Antibody edits against a Roadblock/LAMTOR2 domain protein

The target is a Roadblock/LAMTOR2 domain-containing protein from Rhodobacterales. The site addressed here combines hydrophobic side chains on strands with acidic and basic ones on neighbouring helices and loops. The binder is an antibody Fv, whose residues are marked HC (heavy chain) or LC (light chain) and numbered sequentially along each chain; unmarked residues belong to the target. All structures and binding effects described here are computed predictions, not experimental findings.

Target sequence: MVVDELNTLRDSVSGCQMVAFADLSAHMILVTDSKTSHPREVLDDLCDEAATLLGRRGVPALGETPSNTAVWATQASLRVFLRAPGEPNDVLCCVCAPNVNVGRLVAKASACLDRISNG

Starting design: VH: EVQLVESGGGLVQPGGSLRLSCAASGYIFSSYAIHWVRQAPGKGLEWVARVDPEDGDTSYNQKFKGRFTLSVDNSKNTAYLQMNSLRAEDTAVYYCARMTMAWWGQGTLVTVSS VL: DIQMTQSPSSLSASVGDRVTITCRSSQSIEKLRGIYLLHWYQQKPGKAPKLLIYTASNLESGVPSRFSGSGSGTDFTLTISSLQPEDFATYFCSQALSDSYTFGQGTKVEIK

This is the structural model for those sequences.
Amino acid sequence: MVVDELNTLRDSVSGCQMVAFADLSAHMILVTDSKTSHPREVLDDLCDEAATLLGRRGVPALGETPSNTAVWATQASLRVFLRAPGEPNDVLCCVCAPNVNVGRLVAKASACLDRISNG
Amino acid sequence: EVQLVESGGGLVQPGGSLRLSCAASGYIFSSYAIHWVRQAPGKGLEWVARVDPEDGDTSYNQKFKGRFTLSVDNSKNTAYLQMNSLRAEDTAVYYCARMTMAWWGQGTLVTVSS
Amino acid sequence: DIQMTQSPSSLSASVGDRVTITCRSSQSIEKLRGIYLLHWYQQKPGKAPKLLIYTASNLESGVPSRFSGSGSGTDFTLTISSLQPEDFATYFCSQALSDSYTFGQGTKVEIK
């Protein structure tokens, strides 16, 4: 189950608060990890953030926009967005505490996304 | 608070035209697609079309191809459904809904009758 | 187009009853492994539809926990575990897998 993969990813990274899977063409978070229900506004904002940072329909966001990965770090949170290989509108979203190791998070998230896309 | 308000419904003769409006407020209009969904009296829901206000991209139910056209005016936070060559079977309440279809307007009635 | 068939078209039930509504798609609506682009809506007379369940089994925020969704492949179920007076309404399923959305015909839940 995709939800099981999202739960595993969230639990595998200390400080990871939310893992979600988005369809940018539908402008929708399709599923989240099973920990909590989220208000529609939070889910819509997360999807919009993913689209803004990664670019919609393959159009790069302003600035550094190499393609399939976006990392947004602030004092309040670390956020990672990963576009699925070969599926430009499928995005894995991670929202974490600000002190999470970004390299480790991206590696685990990439592995999760590969299992979701290929399993 | 997200609000969607439809207007422009009314009585029209077969073969006529009508333009519906969906006025949006409470959010950044250009950020979310607008859908139109209709419901004939006593019947179920039928998706009509979608427009993305950011770039004007559209998608239509094939049933309505060539008769219905969507557009947006971002300066007025409004989406439009232009309906041409109307038939009696187009009689319905027309709803607009924002992306994810969690936010719906109240609907506007279109009656196509001689 | 992907056709959505609901059953029953109507039912009569009492407060406290367990109610089950089914929805069948003409072909698979699986987006990814275990993610089905199937949504459930509630509609009361004179009102717009309200989203209850998204992606087959996810409860929309603010929707009571007596509502649940399940199913896979082409067969999906909306369950109300203990019917309340405010639950008398018409329920619709929809598919959103393609860029052409379709809805089931609806199931009217009435007071017995």
């Amino acid at each position: 189950m995709v939800v099981d993969e999202l739960n595993t990813l969230r639990d595998s990274v200390s400080g990871c608060q939310m893992v979600a899977f988005a369809d940018l063409s539908a402008h929708m978070i399709l599923v989240t990890d099973s920990k909590t229900s989220h208000p529609r506004e939070v889910l819509d904002d997360l999807c919009d953030e993913a689209a803004t940072l990664l670019g919609r329909r393959g159009v790069p966001a302003l600035g550094e926009t190499p393609s399939n990965t976006a990392v947004w770090a602030t004092q309040a949170s670390l956020r990672v967005f990963l576009r699925a290989p070969g599926e430009p509108n499928d995005v894995l979203c991670c929202v974490c505490a600000p002190n999470v190791n970004v390299g480790r998070l991206v590696a685990k998230a990439s592995a999760c996304l590969d299992r979701i896309s290929n399993g | 608070e997200v609000q969607l308000v439809e207007s422009g419904g009314g009585l029209v003769q077969p073969g006529g035209s009508l333009r519906l409006s969906c006025a949006a407020s409470g959010y950044i209009f250009s950020s979310y697609a607008i859908h139109w969904v209709r419901q004939a009296p006593g019947k179920g829901l039928e998706w009509v079309a979608r427009v993305d206000p950011e770039d004007g991209d559209t998608s239509y139910n094939q049933k309505f191809k060539g008769r219905f056209t969507l557009s947006v005016d971002n300066s007025k936070n409004t989406a439009y459904l232009q309906m041409n060559s109307l038939r009696a079977e187009d009689t319905a309440v027309y709803y607009c809904a924002r992306m994810t279809m969690a936010w719906w307007g109240q609907g506007t009635l279109v009656t196509v009758s001689s | 187009d992907i056709q959505m068939t609901q059953s029953p078209s109507s039912l009569s039930a009492s407060v406290g009853d367990r109610v089950t509504i089914t929805c069948r798609s003409s072909q698979s609506i699986e987006k990814l492994r275990g993610i089905y682009l199937l949504h459930w809506y509630q509609q009361k007379p004179g009102k717009a539809p309200k989203l209850l369940i998204y992606t087959a089994s996810n409860l929309e925020s603010g929707v009571p926990s007596r509502f649940s969704g399940s199913g896979s492949g082409t067969d999906f179920t909306l369950t109300i575990s203990s019917l309340q007076p405010e639950d008398f309404a018409t329920y619709f399923c929809s598919q959103a897998l393609s860029d052409s959305y379709t809805f089931g015909q609806g199931t009217k839940v009435e007071i017995k």

In the starting model, the binder packs against Phe21, Met28 and Leu30 on the target's strands. Salt bridges join HC Asp52 to Arg57, HC Arg98 to Asp44, LC Glu60 to Arg40, and LC Lys31 to both Asp23 and Asp90. This design is the initial running best, and each candidate is built from and compared with the running best of the moment.

The first candidate, HC Asp55Glu + LC Tyr54Phe + LC Glu60Gln, is predicted to weaken binding. Originally HC Asp55 grazes Arg57, LC Tyr54 rests on Met28, and LC Glu60 pairs with Arg40. Neutral glutamine cannot keep that salt bridge, a plausible cost, but the candidate has no reliable pose from which to read new contacts.

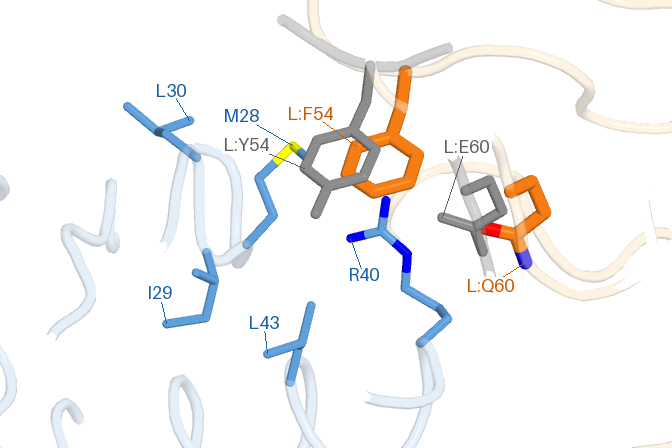
LC Tyr54Phe + LC Glu60Gln near Met28, Leu30 and Arg40, with old side chains gray, new ones orange and target residues blue. The close-ups each come from a single predicted structure, whose polar contacts are dashed; only those that persist from model to model count as bonds in the text.

With HC Asp55Trp + LC Lys31Leu, predicted binding is much weaker. The model again cannot place the antibody with confidence. Leucine removes the positive charge that engages Asp23 and Asp90, which may matter, although the bulky tryptophan at HC 55 could also contribute.

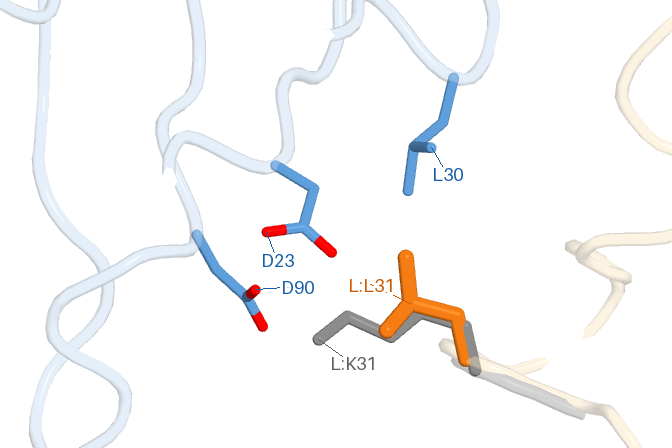
LC Lys31Leu beside Asp23, Leu30 and Asp90, with the variant laid onto the earlier design's pose.

LC Arg33Ile + LC Tyr54Arg + LC Thr55Tyr is predicted to destabilize the complex. The edits replace an arginine lightly touching both ends of the target chain, the ring over Met28, and a threonine hydrogen-bonded to the Leu30 backbone. The resulting pose is too uncertain to show which loss matters.

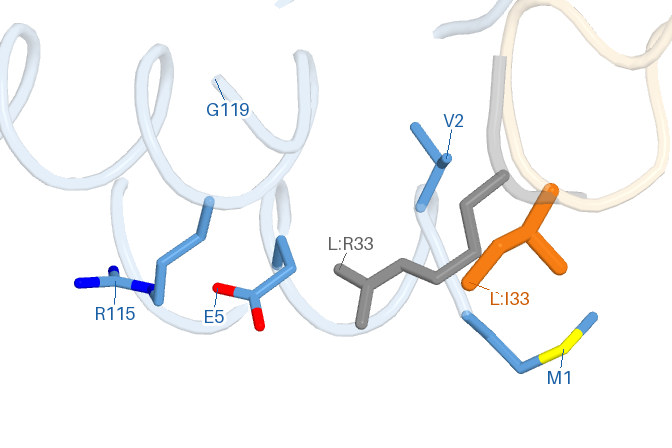
LC Arg33Ile with Met1, Val2, Glu5, Arg115 and Gly119.

For HC Asp52Gly + LC Arg33Ile + LC Ile35Asp, the modelled interface deteriorates sharply. Glycine gives up the salt bridge to Arg57, and aspartate puts a charge where LC Ile35 packs against Val2, Leu30 and Val31. Both are likely liabilities, though no dependable pose supports this reading. The starting design remains the running best.

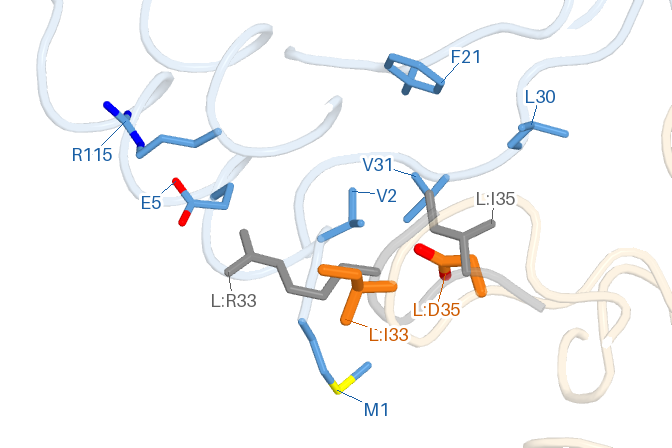
LC Ile35Asp + LC Arg33Ile near Val2, Phe21, Leu30, Val31 and Arg115.

HC Asp55Glu + HC Ala102Leu + LC Leu32Tyr leaves predicted binding essentially unchanged. The longer HC Glu55 forms a salt bridge with Arg57. LC Tyr32 keeps the leucine's contact with Phe21, adds packing on Val2 and Ile116, and hydrogen-bonds to Asp90. However, HC 102 no longer packs on Arg40, and LC Leu37 leaves Leu30. Gains and losses may cancel, and the edits are not retained.

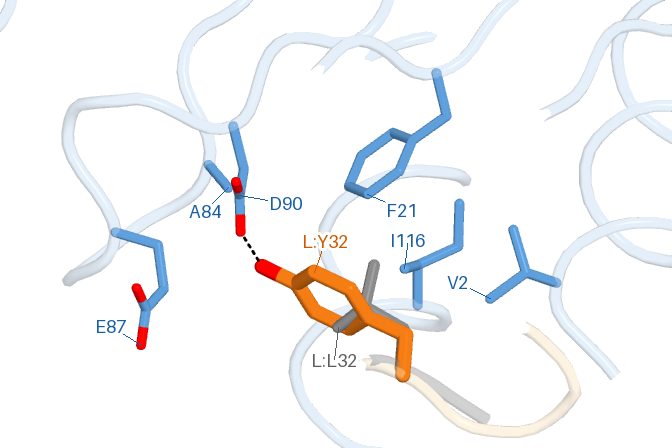
LC Leu32Tyr among Val2, Phe21, Asp90 and Ile116.

HC Ser31Asn + LC Lys31Arg + LC Leu32Ala is predicted to strengthen binding greatly. Where serine only brushes the target, HC Asn31 hydrogen-bonds to Arg56 and, through its backbone, to His27; nearby HC Tyr32 gains a hydrogen bond to Asp48. LC Arg31 keeps both of the lysine's salt bridges, and its broad guanidinium group may span Asp23 and Asp90 more effectively. The small LC Ala32 still reaches Phe21. The credit cannot be divided, and all three edits enter the running best.

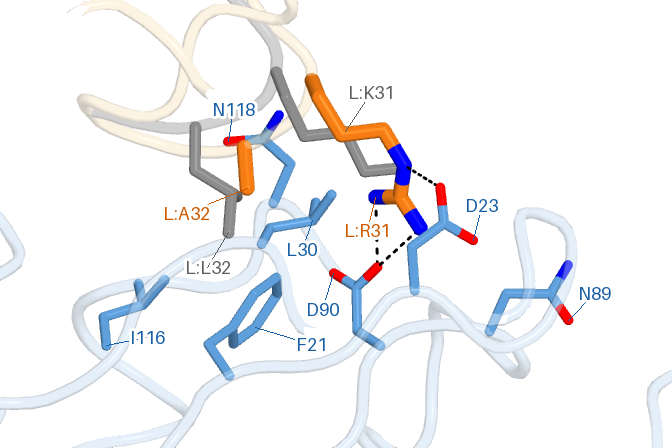
LC Lys31Arg + LC Leu32Ala near Phe21, Asp23, Leu30 and Asp90.

With HC Tyr32Trp + HC Met99Gly + LC Leu37Met, the modelled interface improves markedly. HC Trp32 preserves the tyrosine's packing on His27 and Asp48 and its hydrogen bond to Asp48, while extending to Asp44 and Cys47. The larger ring, still a hydrogen-bond donor, appears to suit this acidic helix. HC Gly99 gives up the contact with Ala26, and LC Met37 packs on Leu30 as leucine did. Alongside, HC Glu54 gains packing on Arg56 and HC Asn31 loses its backbone bond to His27. The three edits are carried forward together.

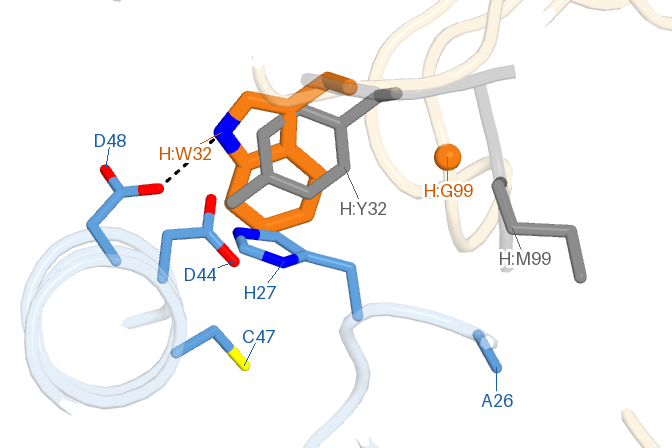
HC Tyr32Trp + HC Met99Gly with Ala26, His27, Asp44, Cys47 and Asp48.

Predicted binding is weaker for HC Asn31Arg + HC Arg98Asn + LC Met37Tyr. HC Asn31, which now hydrogen-bonds to Asp48, gives way to an arginine pairing with Asp45 and Asp48, and LC Tyr37 adds a hydrogen bond to Asp23. Against this, HC 98 loses its salt bridge to Asp44, and HC Trp32 loses its Cys47 contact and its bond to Asp48. The new polar contacts seem not to repay those losses.

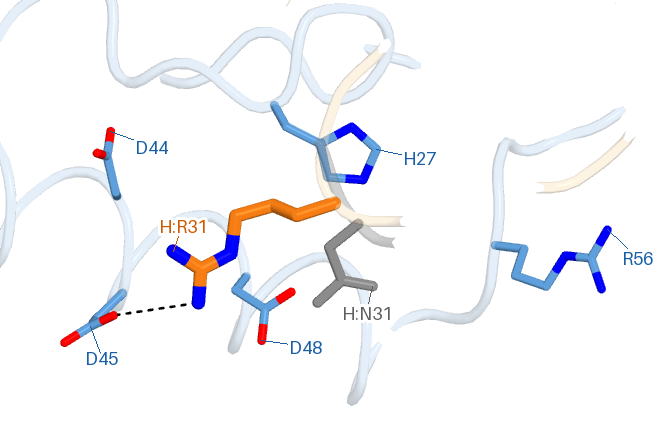
HC Asn31Arg near His27, Asp44, Asp45 and Asp48.

LC Arg33Ile + LC Gly34Lys is predicted to destabilize the complex severely. In the running best, LC Arg33 ties the target's ends together, with a backbone-to-backbone hydrogen bond to Val2 and further bonds to the backbones of Arg115 and Gly119. Isoleucine, having no polar side chain, merely packs on Asn118. LC Lys34 finds no stable partner, and may also strain a loop that relied on glycine's flexibility.

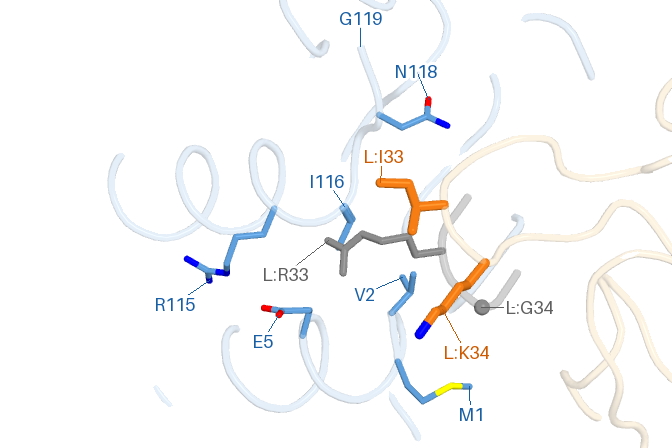
LC Arg33Ile + LC Gly34Lys near Val2, Arg115, Asn118 and Gly119.

The modelled interface deteriorates with HC Asn31Lys + HC Ala102Gly. Lysine turns the hydrogen bond to Asp48 into a salt bridge, but HC Trp32 loses its own bond to that residue and its packing on Cys47. Glycine also removes the methyl group resting on Arg40. As with arginine, a positive charge at HC 31 may compete with the tryptophan for Asp48, though neither is tested alone.

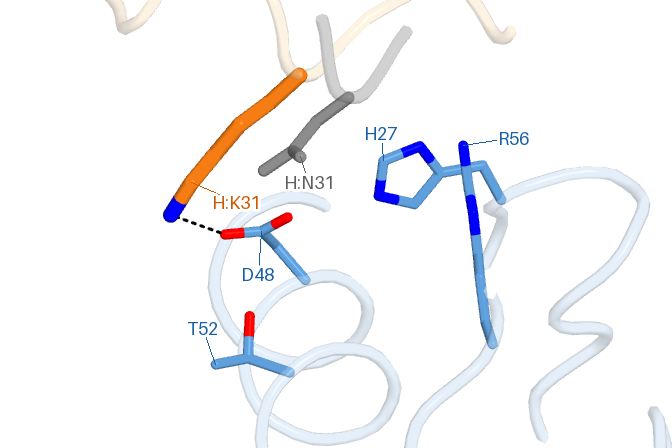
HC Asn31Lys with His27, Asp48, Thr52 and Arg56.

LC Arg31Tyr + LC Tyr54Arg + LC Thr55Val is predicted to weaken binding substantially. LC Tyr31 adds packing but offers only a hydrogen bond to Asp90 in place of two salt bridges. LC Arg54 trades packing on Met28 for a bond to the Ile29 backbone and brings positive charge close to Arg40. LC Val55 still packs on Leu30 but lacks the hydroxyl that bonded to its backbone. Each edit carries a plausible penalty.

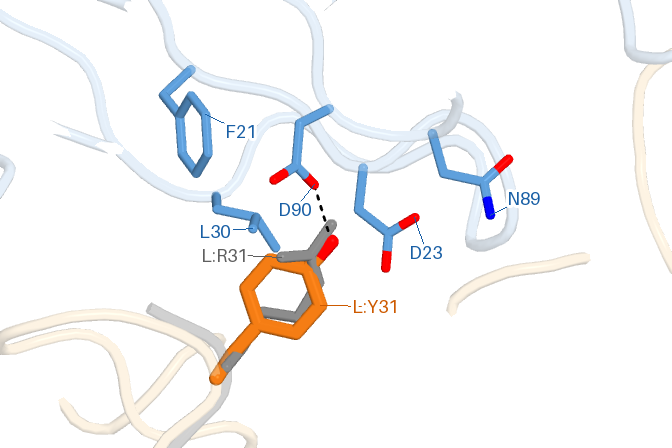
LC Arg31Tyr beside Asp23, Leu30 and Asp90.

For HC Ser30Thr + LC Arg31Lys, predicted binding is far weaker. The contacts explain little: lysine keeps both salt bridges, HC Thr30 makes a backbone hydrogen bond to the previously grazed Arg56, and only the packing of HC Trp32 on Cys47 disappears. Together with the earlier gain accompanying LC Lys31Arg, this suggests a preference for arginine, without excluding harm from the threonine.

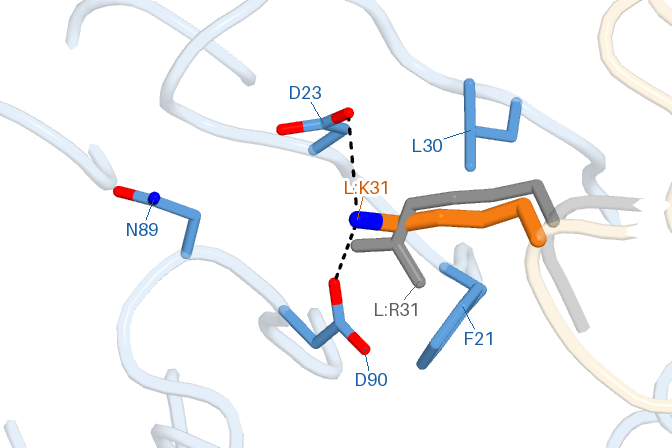
LC Arg31Lys near Phe21, Asp23, Leu30 and Asp90.

HC Asn31Ser + HC Trp103Asn + LC Gly34Leu is predicted to destabilize the complex strongly. HC Trp103 packs on Arg40 and Glu41 and hydrogen-bonds to Asp44, whereas the smaller asparagine scarcely reaches Asp44. HC Ser31 loses the bond to Asp48. LC Leu34 only skims Val2, and its neighbour LC Arg33 loses the bonds to Val2 and Arg115, consistent with a loop that needs glycine at LC 34.

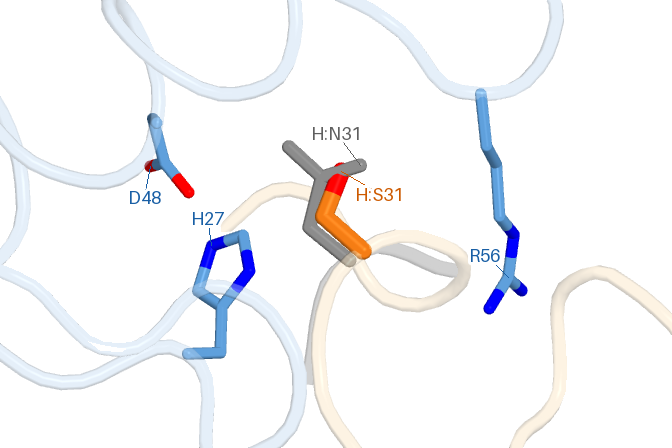
HC Asn31Ser with His27, Asp48 and Arg56.

With HC Asn31Thr + HC Arg98Gly, predicted binding is weaker. Threonine keeps the packing on His27 but not the bond to Asp48, and HC Trp32 also loses its bond there. Glycine abolishes the salt bridge to Asp44. New contacts elsewhere, including a salt bridge from LC Arg33 to Glu5, apparently fail to compensate. Both replacements of HC Arg98 thus accompany a decline, although each comes with an edit at HC 31.

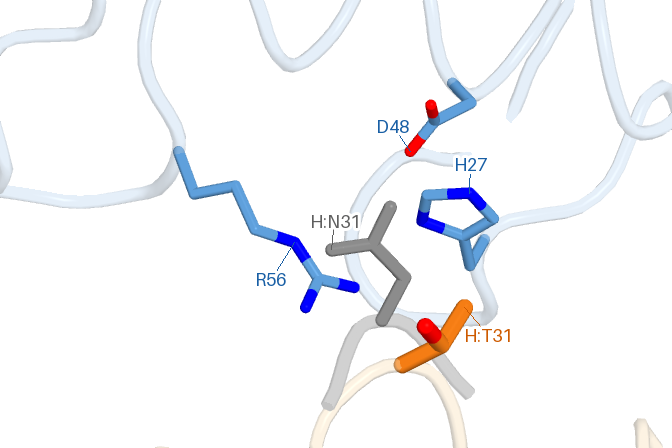
HC Asn31Thr near His27, Asp48 and Arg56.

HC Asn31Leu + HC Thr100Phe is predicted to stabilize the complex. Leucine packs on both His27 and Asp48, so the asparagine's hydrogen bond appears dispensable. HC Phe100 keeps the threonine's contact with Met28 and extends to Arg40; an aromatic ring can sit well against both methionine and arginine. HC Trp32 loses Cys47 and HC Ala102 slips from Arg40, so neither contact seems essential. The pair joins the running best.

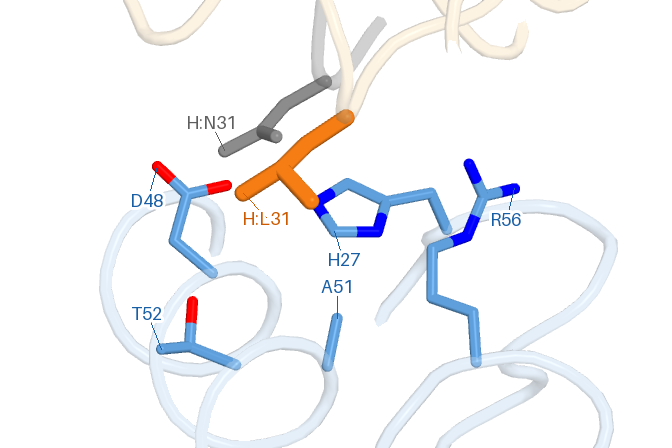
HC Asn31Leu with His27, Asp48, Ala51 and Thr52.

HC Phe100Val + HC Ala102Tyr is predicted to weaken binding. Valine reaches Met28 but not Arg40, which HC Tyr102 now packs against instead. LC Glu60 loses packing on Arg40, LC Ser61 leaves Pro39, and LC Arg33 loses its backbone bond to Val2. A ring seems to serve better at HC 100, where it touches both Met28 and Arg40, than at HC 102.

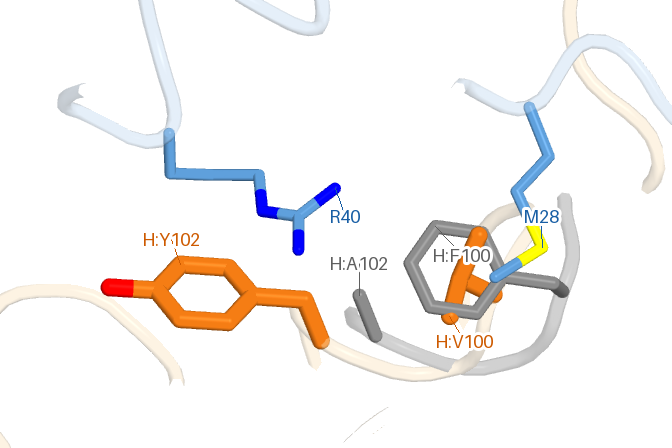
HC Phe100Val + HC Ala102Tyr beside Met28 and Arg40.

The best design overall is therefore the candidate that introduced HC Asn31Leu + HC Thr100Phe. Relative to the start it carries HC Ser31Leu + HC Tyr32Trp + HC Met99Gly + HC Thr100Phe + LC Lys31Arg + LC Leu32Ala + LC Leu37Met. Its predicted binding is much stronger, and its interface is modelled with confidence.

Final design: VH: EVQLVESGGGLVQPGGSLRLSCAASGYIFSLWAIHWVRQAPGKGLEWVARVDPEDGDTSYNQKFKGRFTLSVDNSKNTAYLQMNSLRAEDTAVYYCARGFMAWWGQGTLVTVSS VL: DIQMTQSPSSLSASVGDRVTITCRSSQSIERARGIYMLHWYQQKPGKAPKLLIYTASNLESGVPSRFSGSGSGTDFTLTISSLQPEDFATYFCSQALSDSYTFGQGTKVEIK

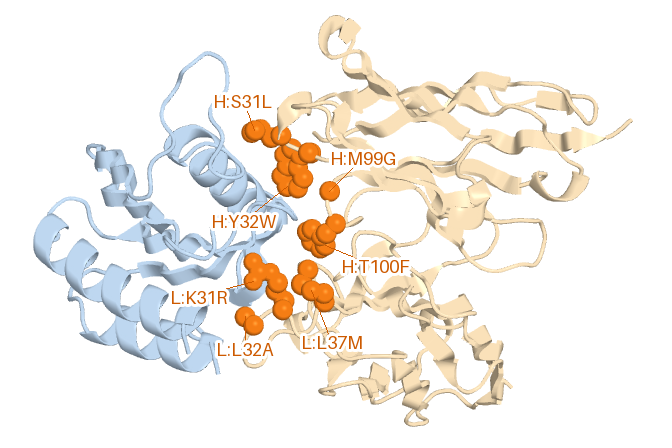
The whole final complex, with the target pale blue, the binder pale orange and side chains that differ from the start as orange spheres.

Although no edit is tested alone, the predictions favor a hydrophobic core flanked by matched charges. The target's strands take packing from LC Ile35, LC Met37 and LC Tyr54, with LC Thr55 bonding to the Leu30 backbone. The helix from Arg40 to Asp48 suits large rings at HC 32, HC 100 and HC 103, with leucine at HC 31. Arginine is favored at LC 31 for Asp23 and Asp90, at HC 98 for Asp44, and at LC 33, beside LC Gly34, for the backbone at the target's ends. Acidic side chains at HC 52, HC 54 and HC 55 face Arg56 and Arg57, as LC Glu60 faces Arg40. The predictions argue against removing the established salt bridges, putting charge at LC 35 or LC 54, enlarging LC 34, or adding polar contacts at the expense of those HC Trp32 already makes with Asp48.